Reading a nanobody's interface with a Streptomyces toxin

The nanobody in this study covered a patch of beta strands, an adjoining loop and the start of a helix on a type II toxin-antitoxin system RelE/ParE family toxin from Streptomyces. That surface offered exposed backbone, nonpolar side chains and scattered charges. Every structure and effect on binding described here was computed by a prediction model, and none was measured.

Target sequence: MSRRRLQYAPPADQARDAMETALRTRFDAGMRRLADDPYGHGSAAIDKDRERREATVAGVVIRYYVSESVLTVTVVRIVYF

Starting nanobody: EVQLVESGGGLVQAGGSLRLSCAASGFTVRYFYMGWYRQAPGKQRVVVASIFLEEFIYYANSVKGRFTISRDNAKNTVYLQMNSLKPEDTAVYYCARRGVSDDGNAYSWGQGTQVTVSS

Computed backbone of the complex, before any changes:
């Protein structure tokens, strides 16, 4: 089974780069798991759009889009707590 | 494998218009963050506009209302319509795709197209 690739919107990429190393390590591991199961428990559709989703990864809320035709998960926003 | 070819640059008088094209191959432009960037002599390369899907469109403040990014999915091509051009818009314009997890975070860049706006 081909693994889904991760793409980060510019502001999401900046937020990810600003994480402390320990948090970023846990976040990246959680994002790999999310990419392998992007519709799983803890993920919710936004505005009744199955491909537009929200989830919490390592305590961080993200909004993302699932592009099945190109096997890509795109993080469009990261919200720190 | 990923290739981006810009075209449509040139010399134009202030107040004029140009349309830049970025023909992409090796991937489907709709599903990736695509952008236009520019670099004036002696300055850093900066984002001008970006597009992802139909709803995630960004413009730098200096070009809002004058420039329009768009995409033709059938031609796998991204466009930048530049209207009301000013001498300050003079730069090399680059098309780019943002990197994905397997690319080491590097952008994929075209070779650039020169835009020169005379006063």
């Amino acid at each position: 089974m081909s693994r889904r690739r991760l793409q980060y919107a510019p502001p999401a990429d900046q937020a990810r780069d600003a994480m402390e190393t320990a948090l970023r390590t846990r976040f990246d591991a959680g994002m790999r798991r999310l990419a392998d199961d992007p519709y799983g428990h803890g993920s919710a559709a936004i505005d009744k759009d199955r491909e537009r989703r929200e989830a919490t990864v390592a305590g961080v809320v993200i909004r993302y889009y699932v592009s099945e035709s190109v096997l890509t998960v795109t993080v469009v926003r990261i919200v720190y707590f | 494998e990923v290739q981006l070819v810009e075209s449509g640059g040139g010399l134009v008088q202030a107040g004029g218009s140009l349309r830049l094209s970025c023909a992409a191959s090796g991937f489907t432009v709709r599903y990736f963050y695509m952008g236009w960037y520019r670099q004036a002599p002696g300055k850093q390369r900066v984002v001008v506009a970006s597009i992802f899907l139909e709803e995630f469109i960004y413009y730098a403040n200096s070009v809002k209302g004058r420039f329009t990014i768009s995409r033709d999915n059938a031609k796998n091509t991204v466009y930048l319509q530049m209207n009301s051009l000013k001498p300050e818009d003079t730069a090399v314009y680059y098309c780019a795709r943002r990197g994905v997890s397997d690319d080491g975070n590097a952008y994929s860049w075209g070779q650039g197209t020169q835009v020169t706006v005379s006063s």

Residues are numbered sequentially along each chain, without an antibody numbering scheme. The binder met the target through its three variable loops: CDR1 (including positions 30 to 33), CDR2 (52 to 58) and CDR3 (98 to 105). Each variant was built from and compared with the working design, the best so far, which was initially the starting nanobody.

The first variant combined F52S, L53D and R98G. Binder Phe52 had rested on target Tyr65, Thr74 and Val76, with Leu53 also against Tyr65. Binder Arg98 had touched target Pro10, hydrogen-bonded to the Tyr8 backbone and formed a salt bridge with Asp13. These replacements hurt predicted binding badly. No reliable pose emerged, so the reason is an inference: they removed both nonpolar packing and a charge pair.

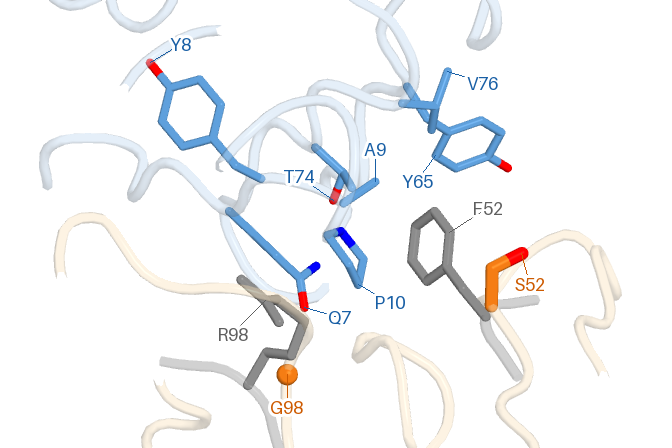
R98G and F52S laid onto the earlier pose near target Tyr8, Pro10 and Tyr65, with old side chains gray, new ones orange and target residues blue. Throughout, dashed lines are the polar contacts of just the one model drawn; the text counts only contacts that most of the models share.

Next came Y33R, F56Y and S101E. Binder Tyr33 had bonded through its backbone to target Gln7 and packed against Gln7, Ala9, Pro10 and Thr74. Binder Phe56 had touched target Val76, and Ser101 had hydrogen-bonded to target Leu6. Against the working design, modelled binding was far weaker, with no dependable placement. New charges beside largely uncharged target residues may have been costly.

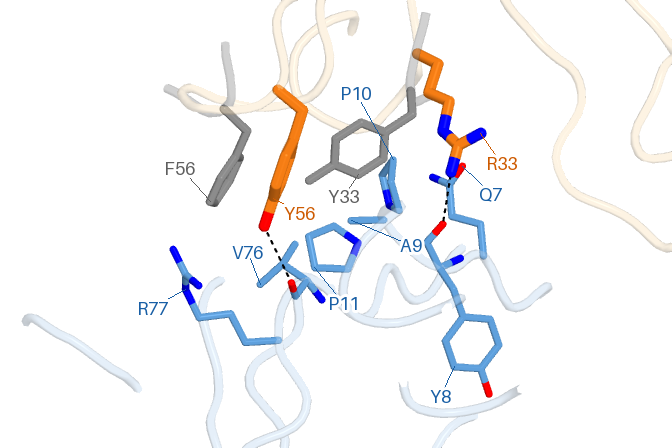
Y33R and F56Y near target Gln7, Pro10 and Val76.

Y33W, F52N and E55D altered the two binder rings that shared target Thr74, along with Glu55, the salt-bridge partner of target Arg52. With these, the binder's predicted engagement was severely impaired, and its position became uncertain. Tryptophan is bulkier than tyrosine, asparagine more polar than phenylalanine, and aspartate shorter than glutamate; any of these differences could have mattered.

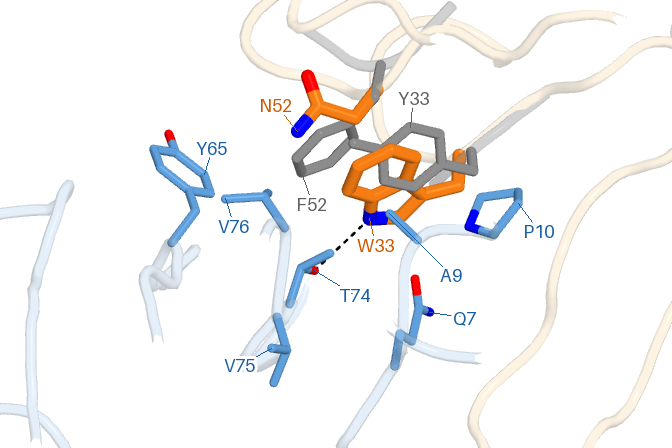
Y33W and F52N near target Pro10, Tyr65 and Thr74.

Y33A, F52S and E55G changed the same two rings and the same partner of target Arg52. Once they were introduced, computed affinity fell steeply. There was no trustworthy pose to inspect, but such small residues presumably could not cover the surface, and glycine cannot form a salt bridge.

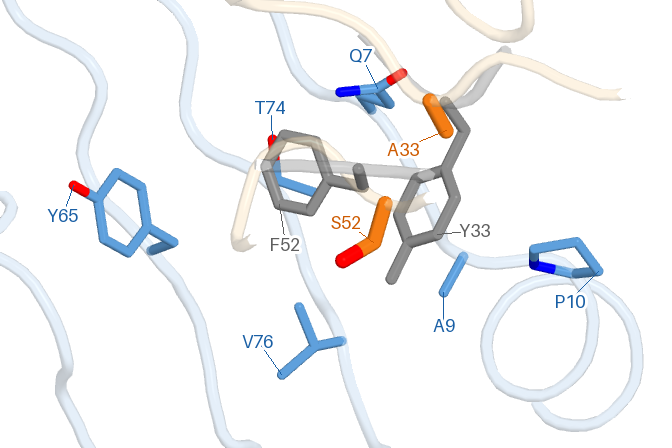
Y33A and F52S laid onto the earlier pose near target Pro10, Tyr65 and Thr74.

E55G, R98D and S101E replaced the binder residues that had bonded to target Arg52, Asp13 and Leu6, respectively. Predicted binding afterward was reduced, and the pose was unresolved. An aspartate at position 98 would face the target's negative Asp13, making repulsion one plausible contributor.

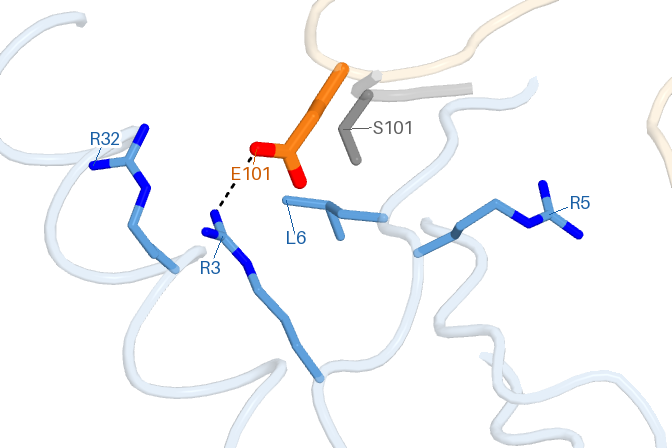
S101E near target Arg5, Leu6 and Arg32.

Y33V, F56Y and S101F changed the binder's tyrosine over target Pro10, its phenylalanine on Val76 and its serine beside Leu6. Swapped into the working design, they boosted predicted binding, and all three were carried forward. Binder Phe101 now lay against target Tyr8 and Arg16, while Tyr56 kept Val76 and added a hydrogen bond to target Arg52. Val33 retained the backbone bond to target Gln7 but no longer reached Pro10 or Thr74. Binder Ser50 and Tyr58 met Pro10 instead, with Tyr58 also bonding to target Gln14. The ring at 101 plausibly covered surface that serine could not, although its contribution was not isolated.

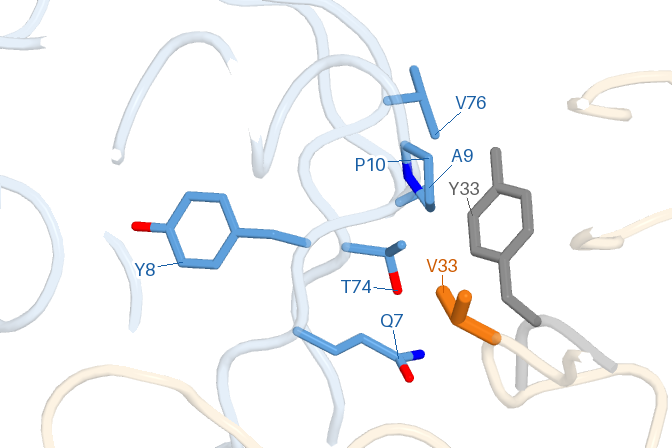
Y33V near target Gln7, Ala9 and Pro10.

Consider next V33Y, Y58F and V100Y. Binder Val33 had contacted target Gln7 and Ala9, Tyr58 had met target Pro10 and Gln14, and Val100 had touched target Arg5 and Leu6. The combination helped predicted binding greatly and became the working design. The restored Tyr33 regained target Pro10 and Thr74, Tyr100 spanned target Arg5 and Thr72, and Phe58 made no lasting contact. Elsewhere, binder Asn105 gained a hydrogen bond to target Asp13, and binder Arg97 no longer sat near the like-charged target Arg5. Broader aromatic packing and less repulsion probably outweighed the contacts given up at 58.

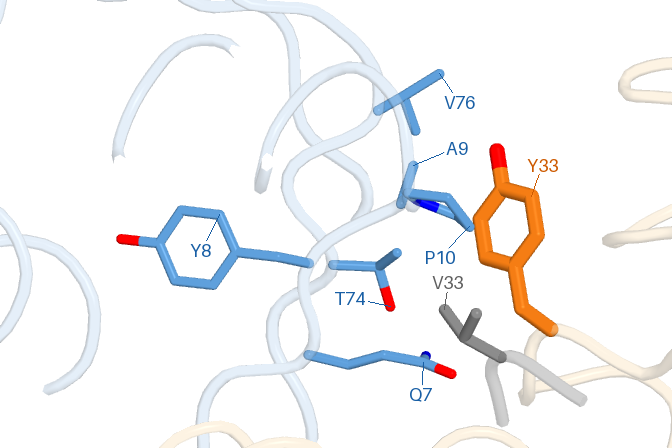
V33Y near target Ala9, Pro10 and Thr74.

Y33N, Y56W and D103Q followed. Binder Tyr33 had covered target Ala9, Pro10 and Thr74, Tyr56 had rested on target Val76, and Asp103 had paired with target Arg5. Relative to the new working design, predicted binding was weaker. In a shifted pose, Asn33 bonded to target Asp13 and the Tyr8 backbone, Trp56 touched target Ala9, Pro11 and Val76, and Gln103 found no steady partner. The gains apparently did not repay the lost salt bridge and lost packing on target Tyr65, Ser67 and Val70.

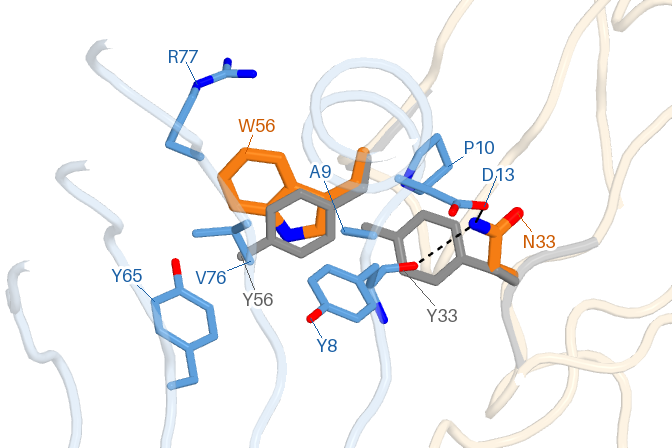
Y33N and Y56W near target Pro10, Asp13 and Val76, with the old binder laid onto the new pose.

Before F32T, E55W and R98W, binder Phe32 had only grazed target Gln7 and Thr72, whereas Glu55 and Arg98 had paired with target Arg52 and Asp13. A binder carrying these replacements was expected to engage far less well. Thr32 brushed target Gln7, Trp55 lay on target Arg52 and Tyr65, and Trp98 bonded to target Gln7 and Tyr8 while covering Pro10 and Asp13. Both salt bridges were gone, however, as was Tyr33's backbone bond, suggesting that added bulk was a poor substitute for these polar links.

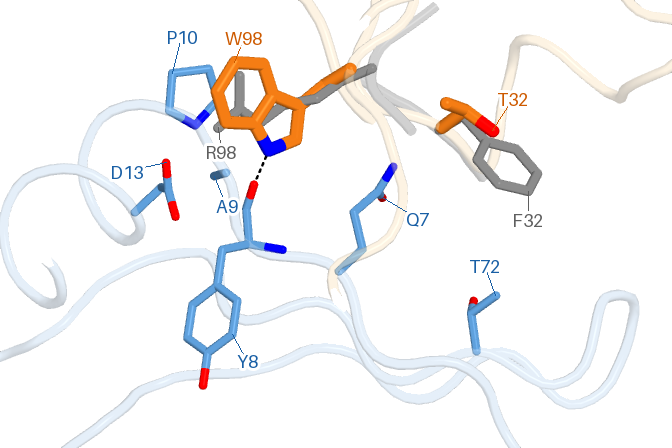
R98W and F32T near target Gln7, Pro10 and Asp13.

F52W, Y100W and D103E enlarged three binder side chains: Phe52 on target Tyr65, Thr74 and Val76, Tyr100 on target Arg5 and Thr72, and Asp103 opposite Arg5. With them in place, computed affinity dropped sharply, and no convincing pose remained. Each replacement kept its chemical class, so size or shape may have been the difficulty.

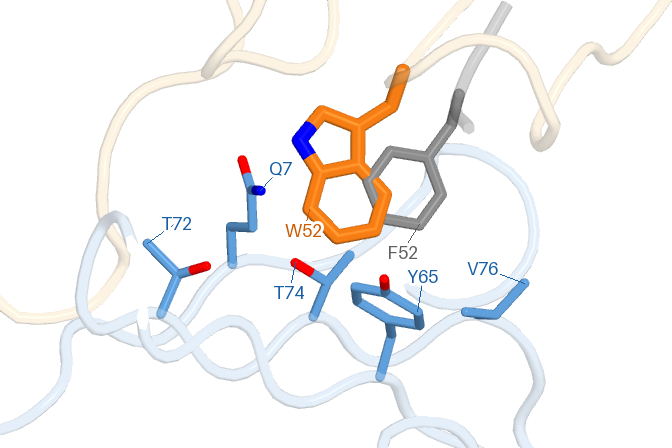
F52W near target Tyr65, Thr74 and Val76.

Another variant carried Y31N, E55G and Y100S. Binder Tyr31 had made a backbone bond to target Gln7 and leaned on Tyr65, Ser67 and Val70, while Glu55 and Tyr100 had met target Arg52 and Arg5, respectively. Modelled binding afterward was greatly reduced. The binder could not be placed reliably, perhaps because all three loops had given up contacting side chains at once.

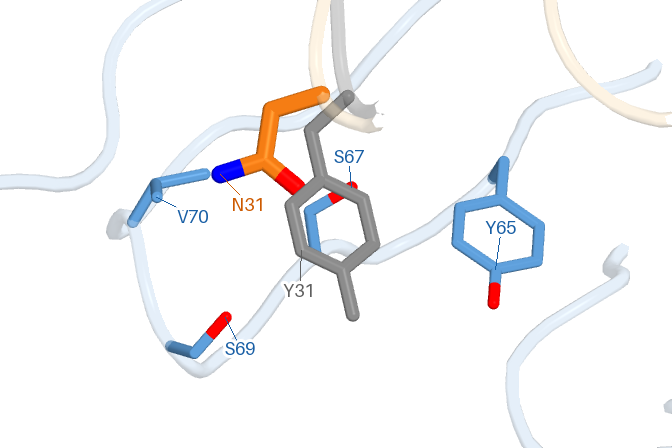
Y31N laid onto the earlier pose near target Tyr65, Ser67 and Val70.

F52H, L53F and D102W changed the binder's CDR2 pair on target Tyr65, plus Asp102, which had only skimmed target Arg5 and Arg32. Placed in the working design, they strongly impaired predicted binding. Without a credible pose, contacts could not explain the result, though a more polar ring at 52 or crowding from the larger residues were possibilities.

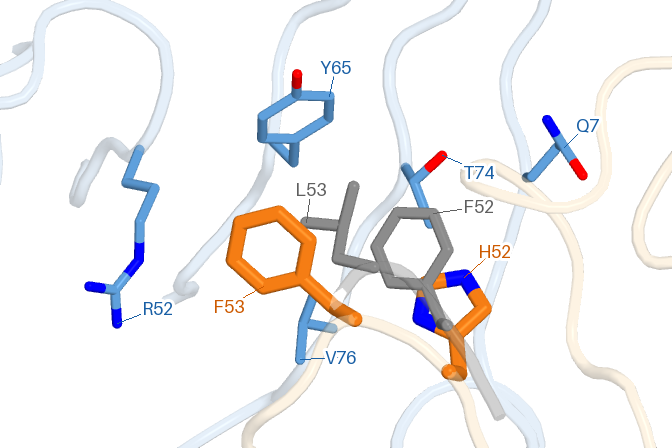
F52H and L53F near target Arg52, Tyr65 and Val76.

Take Y33A, E55G and R98G. Binder Tyr33 and Arg98 had both lain against target Pro10, and Glu55 and Arg98 had supplied the salt bridges to target Arg52 and Asp13. This set hurt modelled binding severely. Ala33 kept its backbone bond to target Gln7 and touched Ala9, but the glycines made little or no contact. The pose moved, bringing the binder's framework Tyr37 onto target Pro10 and Pro11 and taking Phe52 and Leu53 off target Tyr65. The original side chains may therefore have helped set the binder's orientation.

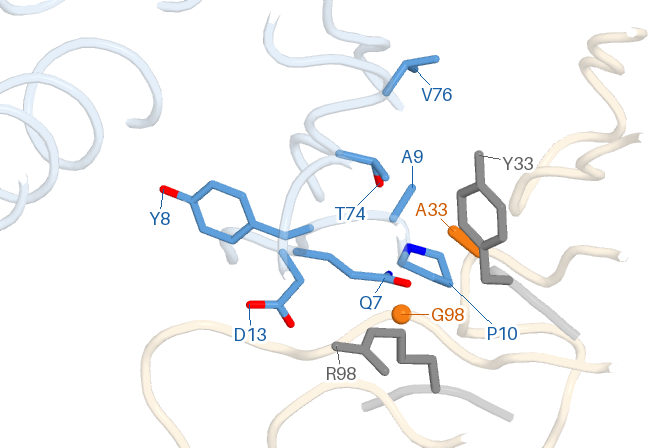
Y33A and R98G near target Ala9, Pro10 and Asp13.

Y31S, Y56F and F101I involved one binder ring in each loop. Tyr31 had covered target Tyr65, Ser67 and Val70, Tyr56 had touched target Val76, and Phe101 had packed against target Leu6, Tyr8 and Arg16. Compared with the working design, the variant was predicted to bind more weakly. Ser31 kept only Val70, Phe56 added target Arg52 and Tyr65, and Ile101 preserved a backbone bond to Leu6 but missed Arg16. As the pose shifted, binder Phe52 left target Tyr65 and Val76, and Arg98 lost its bond to target Tyr8. The smaller residues at 31 and 101 probably braced the interface less well.

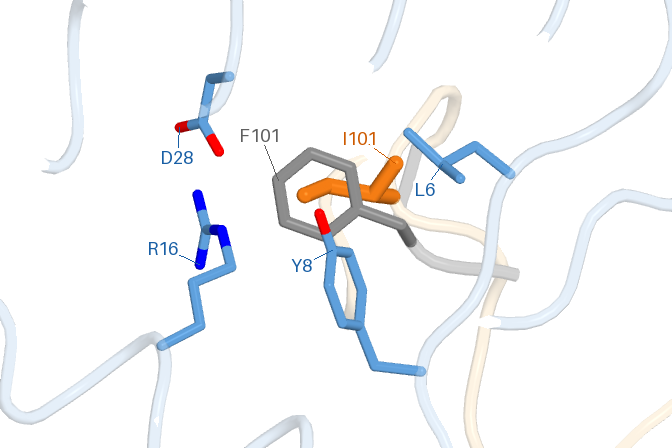
F101I near target Leu6, Tyr8 and Arg16.

R30M, L53D and D103Q replaced binder Arg30, at the fringe of target Tyr65, Leu53, which had rested on that ring, and Asp103, the partner of target Arg5. With these, predicted engagement was heavily impaired and no pose was secure. Putting a carboxylate against an aromatic surface and giving up a salt bridge were both likely costs.

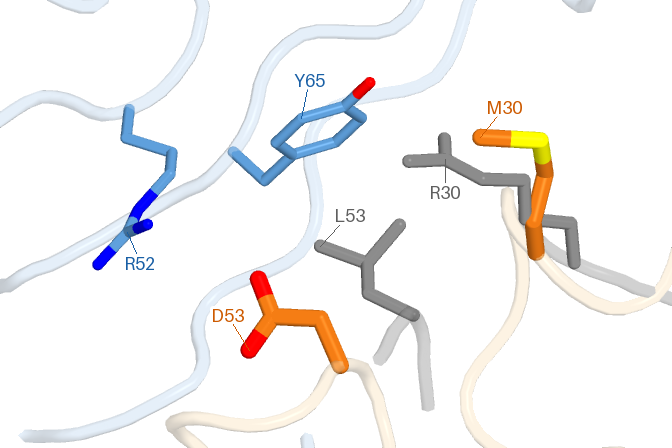
L53D and R30M near target Arg52 and Tyr65.

L53D, Y56F and R98L changed the binder's contacts with target Tyr65, Val76 and Asp13, respectively. On their introduction, predicted affinity fell a long way. Asp53 scarcely reached target Arg52 or Tyr65, while Phe56 stayed on Val76. Leu98 made a backbone bond to target Gln7 and touched Ala9 and Pro10, but lacked arginine's bonds to Tyr8 and Asp13. Binder Tyr31 also lost its backbone bond. The chemistry seemed mismatched, with charge at a packing site and hydrocarbon at a charged one.

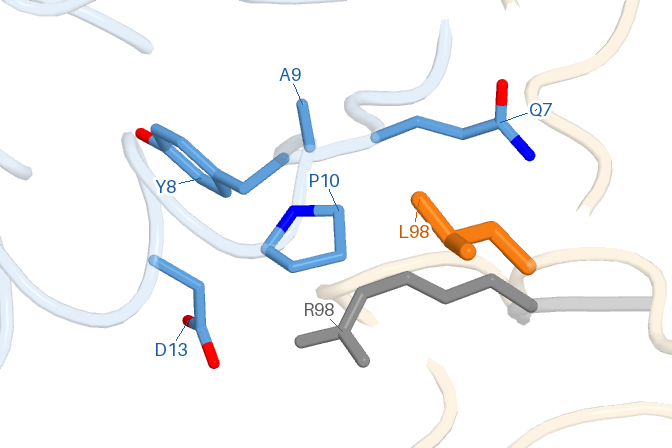
R98L near target Tyr8, Pro10 and Asp13.

R30W, L53R and R98A altered the binder's Arg30 and Leu53 beside target Tyr65 and its Arg98 opposite target Asp13. Swapped in, they greatly weakened computed binding. Trp30 found no stable contact, and Ala98 met only target Gln7. Arg53 kept Tyr65 and gained a salt bridge to target Glu51 and a hydrogen bond to Ser67. Those additions apparently could not offset the loss of Arg98's interactions and of the backbone bonds from binder Tyr31 and Tyr33 to target Gln7.

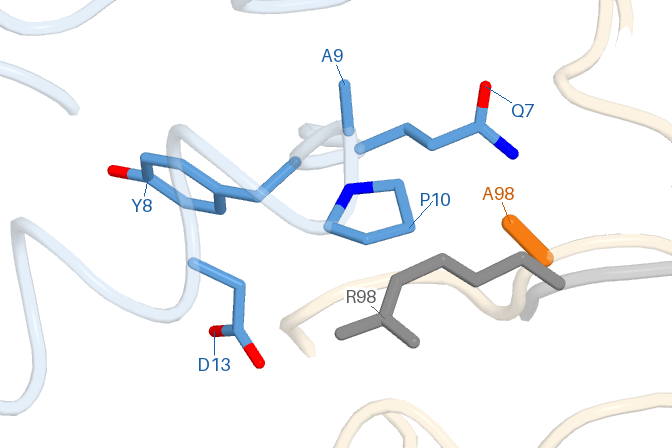
R98A near target Gln7, Tyr8 and Asp13.

The best design overall came from the seventh variant and was predicted to bind far better than the starting nanobody, with a confidently modelled interface. It carried F56Y, Y58F, V100Y and S101F, position 33 having returned to tyrosine.

Final nanobody: EVQLVESGGGLVQAGGSLRLSCAASGFTVRYFYMGWYRQAPGKQRVVVASIFLEEYIFYANSVKGRFTISRDNAKNTVYLQMNSLKPEDTAVYYCARRGYFDDGNAYSWGQGTQVTVSS

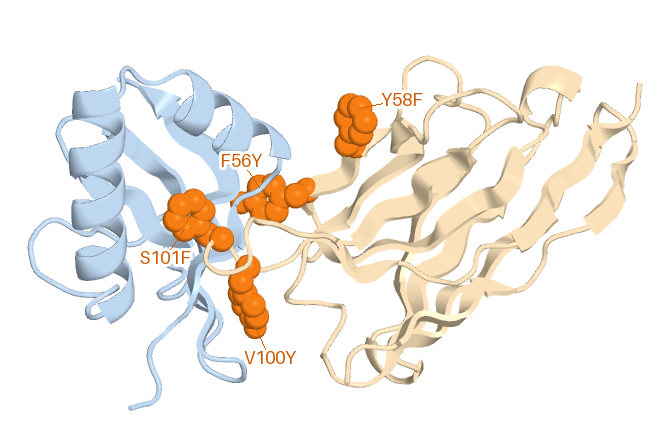
The whole final complex, with the target pale blue, the binder pale orange and side chains that differ from the start as orange spheres.

Because replacements always came in groups, the preferences of single positions remain inferences. The predictions favored aromatic coverage from all three binder loops: Tyr31 on target Tyr65, Ser67 and Val70; Tyr33 on target Ala9, Pro10 and Thr74; Phe52 and Tyr56 around target Val76, with nonpolar Leu53 on Tyr65; Tyr100 on target Arg5 and Thr72; and Phe101 on target Leu6, Tyr8 and Arg16. Valine was tolerated at 33, although the best combination used tyrosine.

They also favored backbone hydrogen bonds to target Leu6 and Gln7, and matched charges, with binder Arg98, Glu55 and Asp103 facing target Asp13, Arg52 and Arg5, respectively. Every variant that replaced one of those three binder residues, or Tyr31, Phe52 or Leu53, had weaker predicted binding. The predictions argued against trading the rings for very small or polar residues, putting acids at packing sites, and adding bulk at the expense of salt bridges.